Q: The target is the Leptospira nucleoid-associated protein LEPBI_I3462: MGIFDQMKQMREAFSQLGNIKEKQEELQKRLAQIRVTASAGAGMVEVTATADGTLTNLNINPIMFNADDKKMLEDLILSATNEVQRKAKETMAHEMKNVLGFNPSDFEGVFNQFQKDGGFPPV
The starting nanobody, numbered sequentially like the target, is: QVQLQESGGGLVQPGGSLRLSCAASGFSVSKHLVYWVRQAPEKGLEWVSTISTKKGRTYYKDSVKGRFTVSRDNAKNTLYLQMNSLKPEDAAQYYCAKLVRREDGKPLDPDGTLYRGQGTQVTVSS

Predicted structure:
Amino acid sequence: MGIFDQMKQMREAFSQLGNIKEKQEELQKRLAQIRVTASAGAGMVEVTATADGTLTNLNINPIMFNADDKKMLEDLILSATNEVQRKAKETMAHEMKNVLGFNPSDFEGVFNQFQKDGGFPPV
Amino acid sequence: QVQLQESGGGLVQPGGSLRLSCAASGFSVSKHLVYWVRQAPEKGLEWVSTISTKKGRTYYKDSVKGRFTVSRDNAKNTLYLQMNSLKPEDAAQYYCAKLVRREDGKPLDPDGTLYRGQGTQVTVSS
Repeated sequence: MGIFDQMKQMREAFSQLGNIKEKQEELQKRLAQIRVTASAGAGMVEVTATADGTLTNLNINPIMFNADDKKMLEDLILSATNEVQRKAKETMAHEMKNVLGFNPSDFEGVFNQFQKDGGFPPV
Repeated sequence: QVQLQESGGGLVQPGGSLRLSCAASGFSVSKHLVYWVRQAPEKGLEWVSTISTKKGRTYYKDSVKGRFTVSRDNAKNTLYLQMNSLKPEDAAQYYCAKLVRREDGKPLDPDGTLYRGQGTQVTVSS
């Protein structure tokens, strides 16, 4: 069993590394396109985020500016923001599973690469 | 203790009218924000209308503007929702709701807590 078989295995490993980077780029693009929304107070505050955790919209029902209750508005904003980030984290996990598959060896390597490249902020 | 009791729902034909009442106890509707929400079958709670505490300004979801009128009687500690020109899409369980503030200073769980009564059913059919 010769050096030729070892070189073949090495080339296959390099091919898998390239595939992982392509999947990482695909995942990053998908996460930036997906939107999740949460509300608090039955629509008093609504927050939208991308699946990678970027907040893209904050909508406040105008009544909150005339209610003279700053603390309540702050609490509603916190509640909607925490919920939208929870939804974004769930969506990101679902997309990582779909793009990367559920092979334990693939997940460990890809998660480390994503954290190194800064492609996904921690959420 | 805080209580909210909705009443005045019923069956009405399209184009008809209903007047809902929300009797509050345990707090003052002139000092605490209370608003109308509704829930259709298999849907979440939807804000409908609010009247502000100090100035009495009224606010409406776009789909009900011009048809619904919210008002408040501070002496009776009661909110009202006059619903005119009712449409099938207005059919829902209607609630008045009060926001509950956390007292412990910790960050809120994923949603704020709405305190609401048992609701009153509005049905619109020919």

A: All structures and outcomes here are computed, with no experimental confirmation.

Q: Is R101→W, in the binder's CDR3, something I'd regret ordering?

A: Probably; predicted binding gets far worse. R101 forms a salt bridge with target D69 and rests against M72, whereas the tryptophan variant cannot be placed reliably on the target. Losing the charge pair, adding a bulky ring, or both may be responsible.

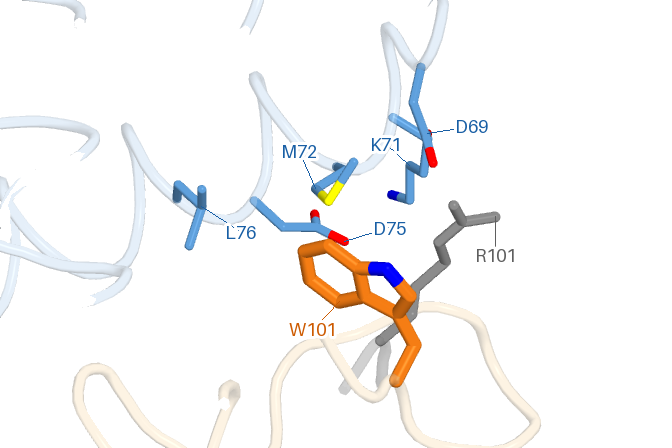
R101→W near target D69, M72 and D75, with the old side chain gray, the new one orange and target residues blue. In every panel, a dashed line is a polar contact in that particular model; only those that persist from model to model count as bonds in the text.

Q: Would D109→E in CDR3 tighten or loosen the grip on the target?

A: Neither, by the prediction. Both acids only graze target S79, so the extra length seems to offer little. Binder K54 loses its salt bridge to target D68 without evident cost. The parent sequence stays.

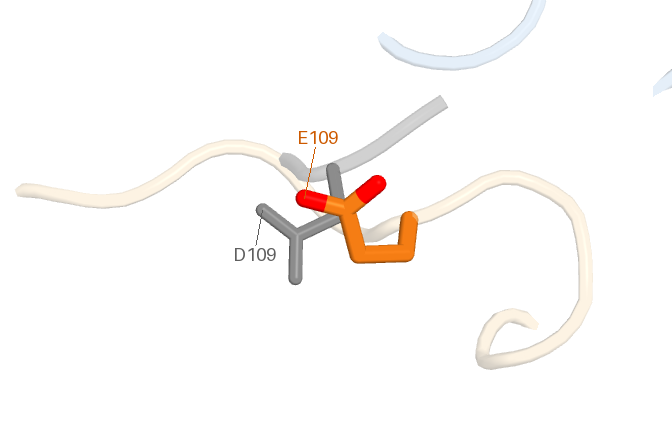
D109→E, with no target residue close enough to show.

Q: Does binding get worse or better with S52→V in CDR2?

A: Most likely neither, as modelled. Serine brushes target I63, and valine only skims I63 and N66, probably burying too little surface to matter. Binder R102 gains a salt bridge to target D75, but with no overall benefit, so S52 stays.

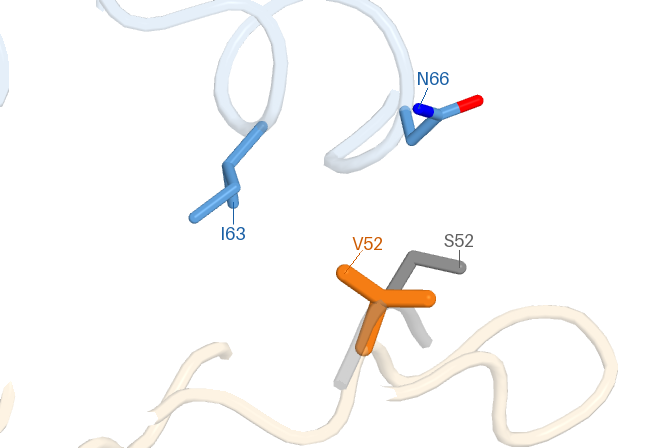
S52→V beside target I63 and N66.

Q: Does pairing L108→Q with G112→L in CDR3 leave binding unchanged?

A: Yes, predicted binding is about the same, and neither is kept. Position 108 loses its contact with target D75, while the new L112 reaches target M72, D75 and L76, which glycine does not. The loss and gain may offset each other.

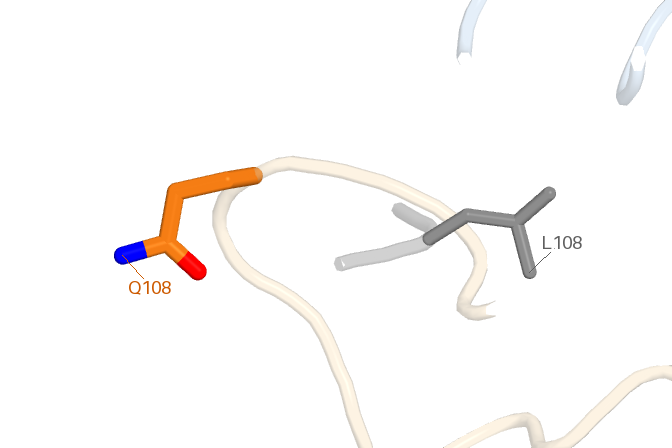
L108→Q, with the old binder laid onto the new pose and no target residue within range.

Q: If we introduce Y59→M in CDR2, should we expect the binder to improve?

A: No, expect no meaningful change. Methionine lies against target P62 and I63 as tyrosine does, but gives up the hydrogen bond to N66. That bond therefore looks dispensable, though the parent sequence keeps Y59.

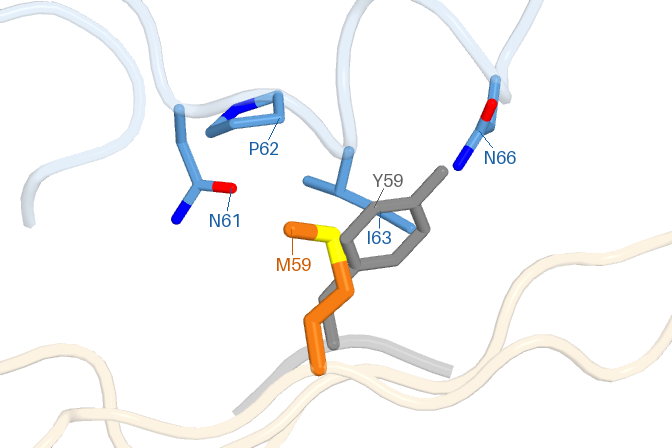
Y59→M among target N61, P62, I63 and N66.

Q: Would I regret ordering L33→Q in CDR1 with T50→D in CDR2?

A: Probably; predicted binding falls sharply, and no dependable bound arrangement emerges. L33 and T50 both sit against target I63. An amide and an acid plausibly make poor neighbours for that hydrophobic side chain, although neither replacement can be blamed alone.

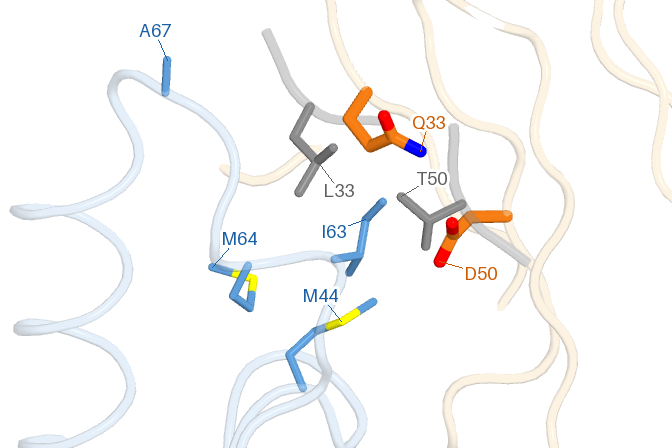
L33→Q and T50→D near target M44, I63 and M64.

Q: Would L114→I in CDR3 tighten or loosen the grip?

A: Tighten it greatly, in the prediction, so this becomes the parent sequence. Leucine touches target G41 and A42; isoleucine touches only G41, and binder framework residue L45 now meets A42. Binder R102 also takes over from L108 against target D75. Branching nearer the backbone may let the target's small loop residues seat better against the nanobody.

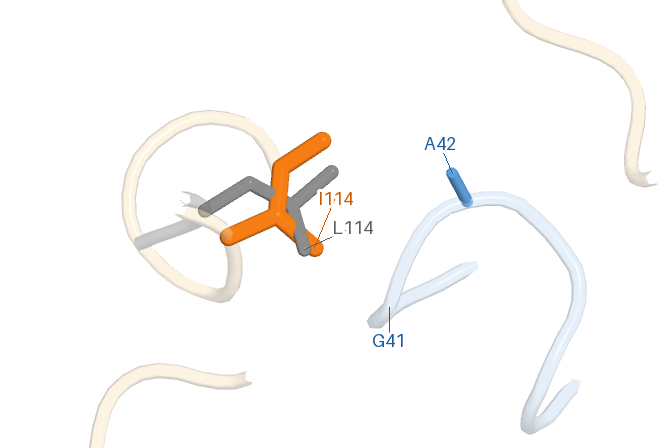
L114→I beside target G41 and A42.

Q: Is binding worse or better with Y35→T in CDR1 plus R101→P in CDR3?

A: Far worse, as modelled. Threonine still touches target M44 but loses tyrosine's hydrogen bond to the G41 backbone. Proline still touches target M72 but cannot form the D69 salt bridge, and it may distort CDR3. Either replacement could drive the decline.

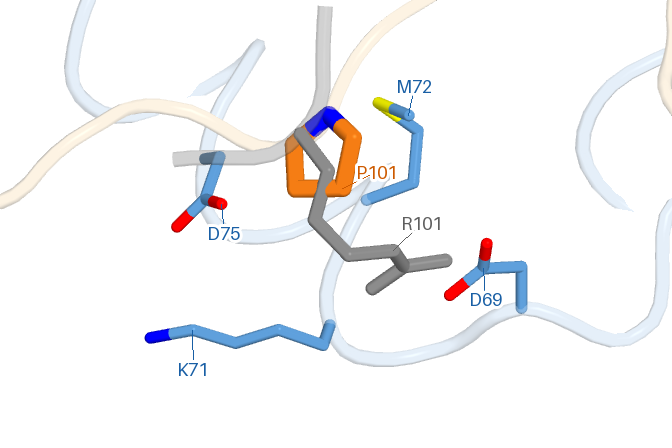
R101→P near target D69, K71, M72 and D75.

Q: Does R57→K in CDR2 leave binding unchanged?

A: Yes, essentially unchanged in the prediction. Neither side chain holds a lasting contact with the target, and the positive charge is conserved, so there seems little to gain or lose. R57 stays.

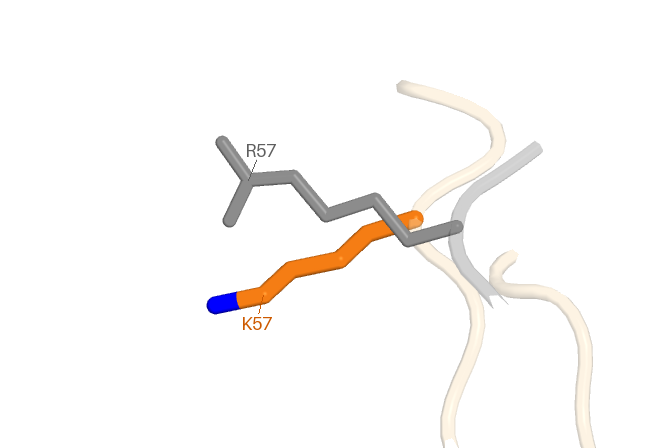
R57→K, with no target residue near enough to draw.

Q: If we introduce G112→E in CDR3, should we expect improvement?

A: Yes, improvement is expected, and E112 joins the parent sequence. Neither glycine nor glutamate engages the target steadily, so direct contacts don't explain it. Binder P107 newly meets target L78, which may reflect a more favorable loop shape.

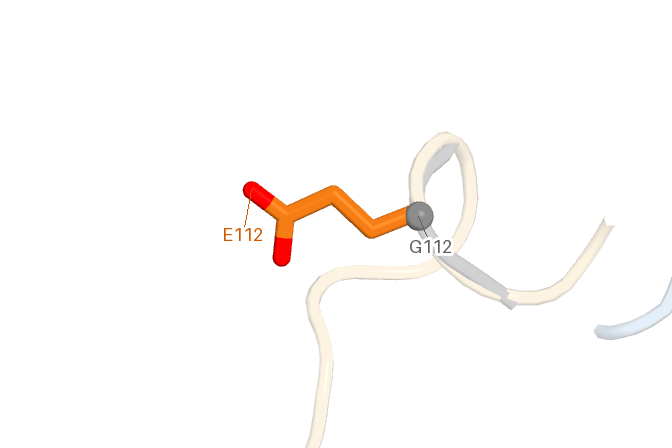
G112→E, with no target residue within drawing range.

Q: Is I114→S in CDR3 a replacement I'd regret?

A: Probably; predicted binding gets far worse. Serine still touches target G41, but binder P107 comes away from target L78, and new contacts nearby fail to compensate. With isoleucine ahead of both leucine and serine, this position seems to need hydrophobic bulk of a particular shape.

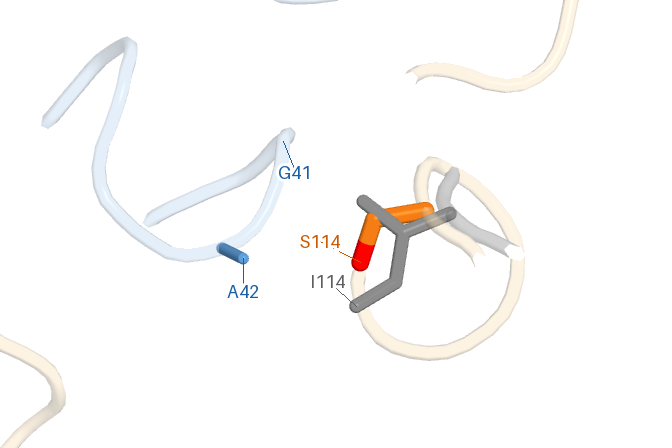
I114→S beside target G41 and A42.

Q: Would K55→G in CDR2 tighten or loosen the grip?

A: Likely neither, as computed. Lysine has no stable target partner here and glycine gains none, so the side chain appears unimportant to the interface. The replacement is not kept.

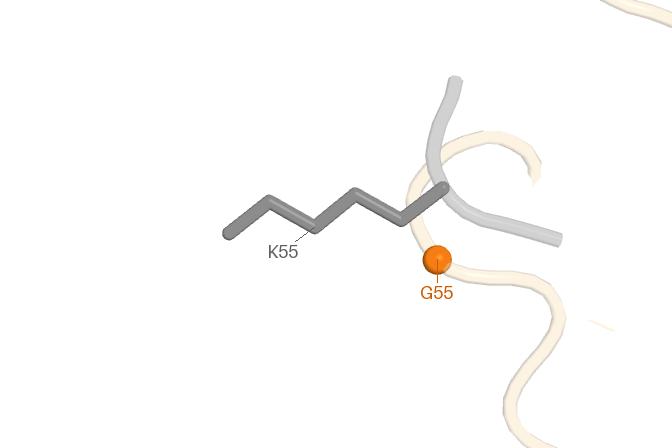
K55→G, with no target residue close enough to appear.

Q: Can you tell me whether binding gets worse or better with T113→W in CDR3?

A: Much worse, by the prediction. Threonine hydrogen-bonds to the target's G41 backbone and touches L76. Tryptophan spreads over target A40, M72, D75, L76 and S79 and hydrogen-bonds to S79, but the G41 bond disappears, as does binder R102's contact with target D75. The broader coverage apparently cannot replace a small, well-placed hydroxyl group.

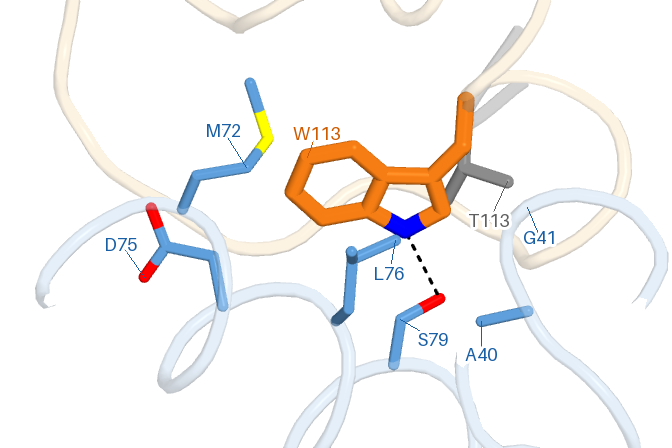
T113→W among target A40, G41, M72, D75, L76 and S79.

Q: Does S52→K in CDR2 with T113→M in CDR3 leave binding unchanged?

A: No, predicted binding goes down. Lysine engages target I63 more fully than serine and hydrogen-bonds to its backbone. Methionine lies along target D75, L76 and S79 but lacks the G41 bond, and binder R101 loses its bridge to target D69. The missing G41 bond is a suspect shared with the tryptophan variant, though these two replacements aren't separated.

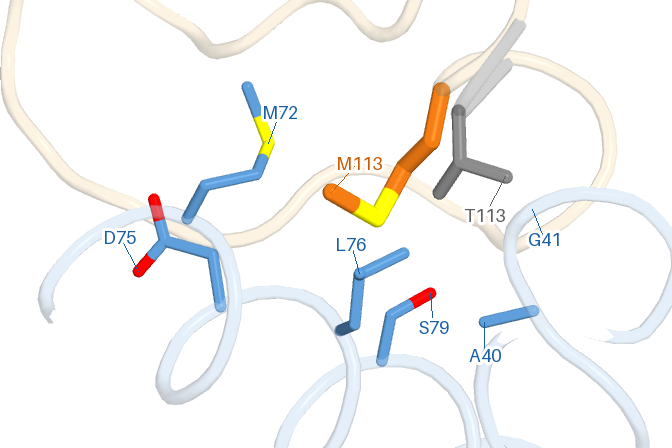
T113→M near target G41, D75, L76 and S79.

Q: If we introduce L99→D and L108→V in CDR3, should the binder improve?

A: No, expect a steep decline, with no trustworthy placement on the target. L99 nestles among target M64, M72 and L76, while L108 makes a backbone hydrogen bond to target S79. Burying an acid in that hydrophobic patch is the likelier problem, but valine may contribute.

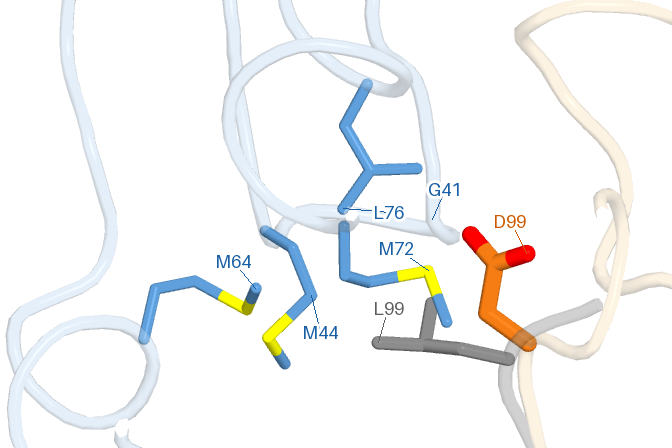
L99→D, with the variant laid onto the earlier pose, near target M44, M64, M72 and L76.

Q: Would I regret ordering D104→G with P110→T, both in CDR3?

A: No, predicted binding improves, and both enter the parent sequence. Position 104 has no persistent target contact either way. Proline at 110 touches target E83, whereas threonine also reaches S39, A40 and S79. That wider footprint may help, as may a more flexible loop, so the credit belongs to the pair.

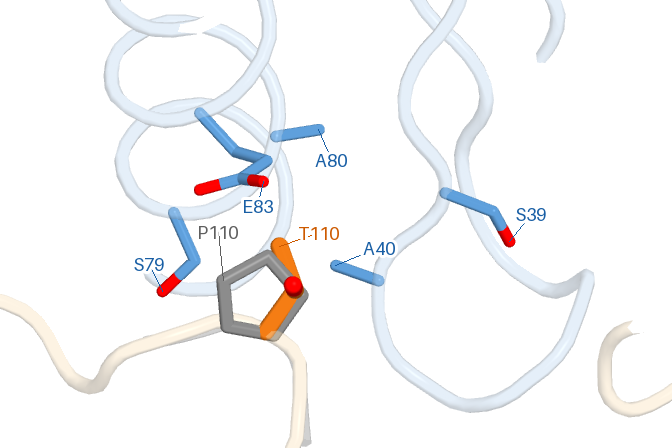
P110→T beside target S39, A40, S79 and E83.

Q: Would L99→Y in CDR3 tighten or loosen the grip?

A: Loosen it, as modelled, so L99 stays. Tyrosine keeps target M72 and L76 and adds a hydrogen bond to D75, but loses M64; binder R101 also slips off target M72. Leucine's compact, nonpolar shape seems to suit this patch better.

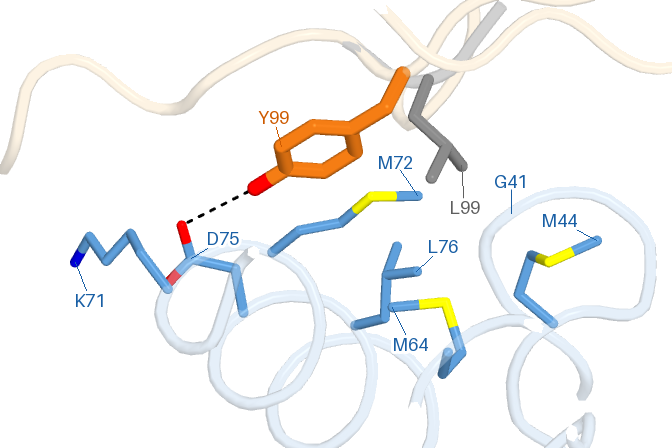
L99→Y among target M64, M72, D75 and L76.

Q: Which design comes out best overall?

A: The one carrying D104→G, P110→T, G112→E and L114→I. It has a confidently modelled interface and is predicted to bind far better than the start: QVQLQESGGGLVQPGGSLRLSCAASGFSVSKHLVYWVRQAPEKGLEWVSTISTKKGRTYYKDSVKGRFTVSRDNAKNTLYLQMNSLKPEDAAQYYCAKLVRREGGKPLDTDETIYRGQGTQVTVSS

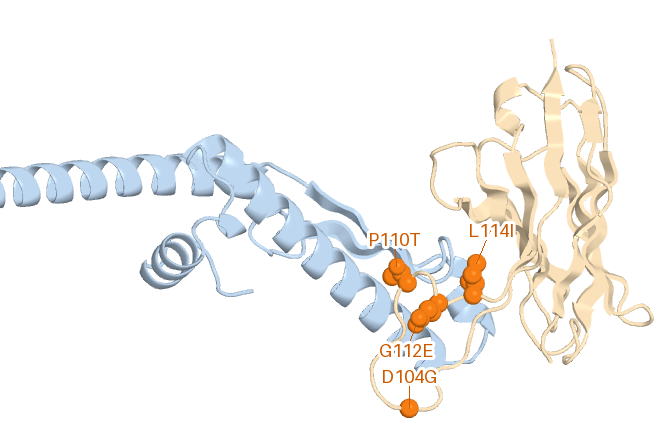
The whole final complex, with the target pale blue, the binder pale orange and side chains that differ from the start as orange spheres.

Q: What does this target want from a binder?

A: The predictions favor a close fit around the target's G41 and A42 loop. On the binder, that means isoleucine at 114, framework L45 alongside, and Y35 and T113 hydrogen-bonding to the target backbone. They also favor binder leucine at 99 against target M64, M72 and L76, arginine at 101 opposite target D69, and binder L33 and T50 against target I63. Glutamate at 112 and the G104 and T110 pair help too, perhaps by shaping CDR3.

They disfavor bulky side chains at binder position 113, serine at 114, tyrosine at 99 and tryptophan at 101. Paired variants also warn, less specifically, against acids facing the hydrophobic patches, shrinking Y35 or putting proline at 101. The single replacements at binder positions 52, 55, 57, 59 and 109 make little predicted difference.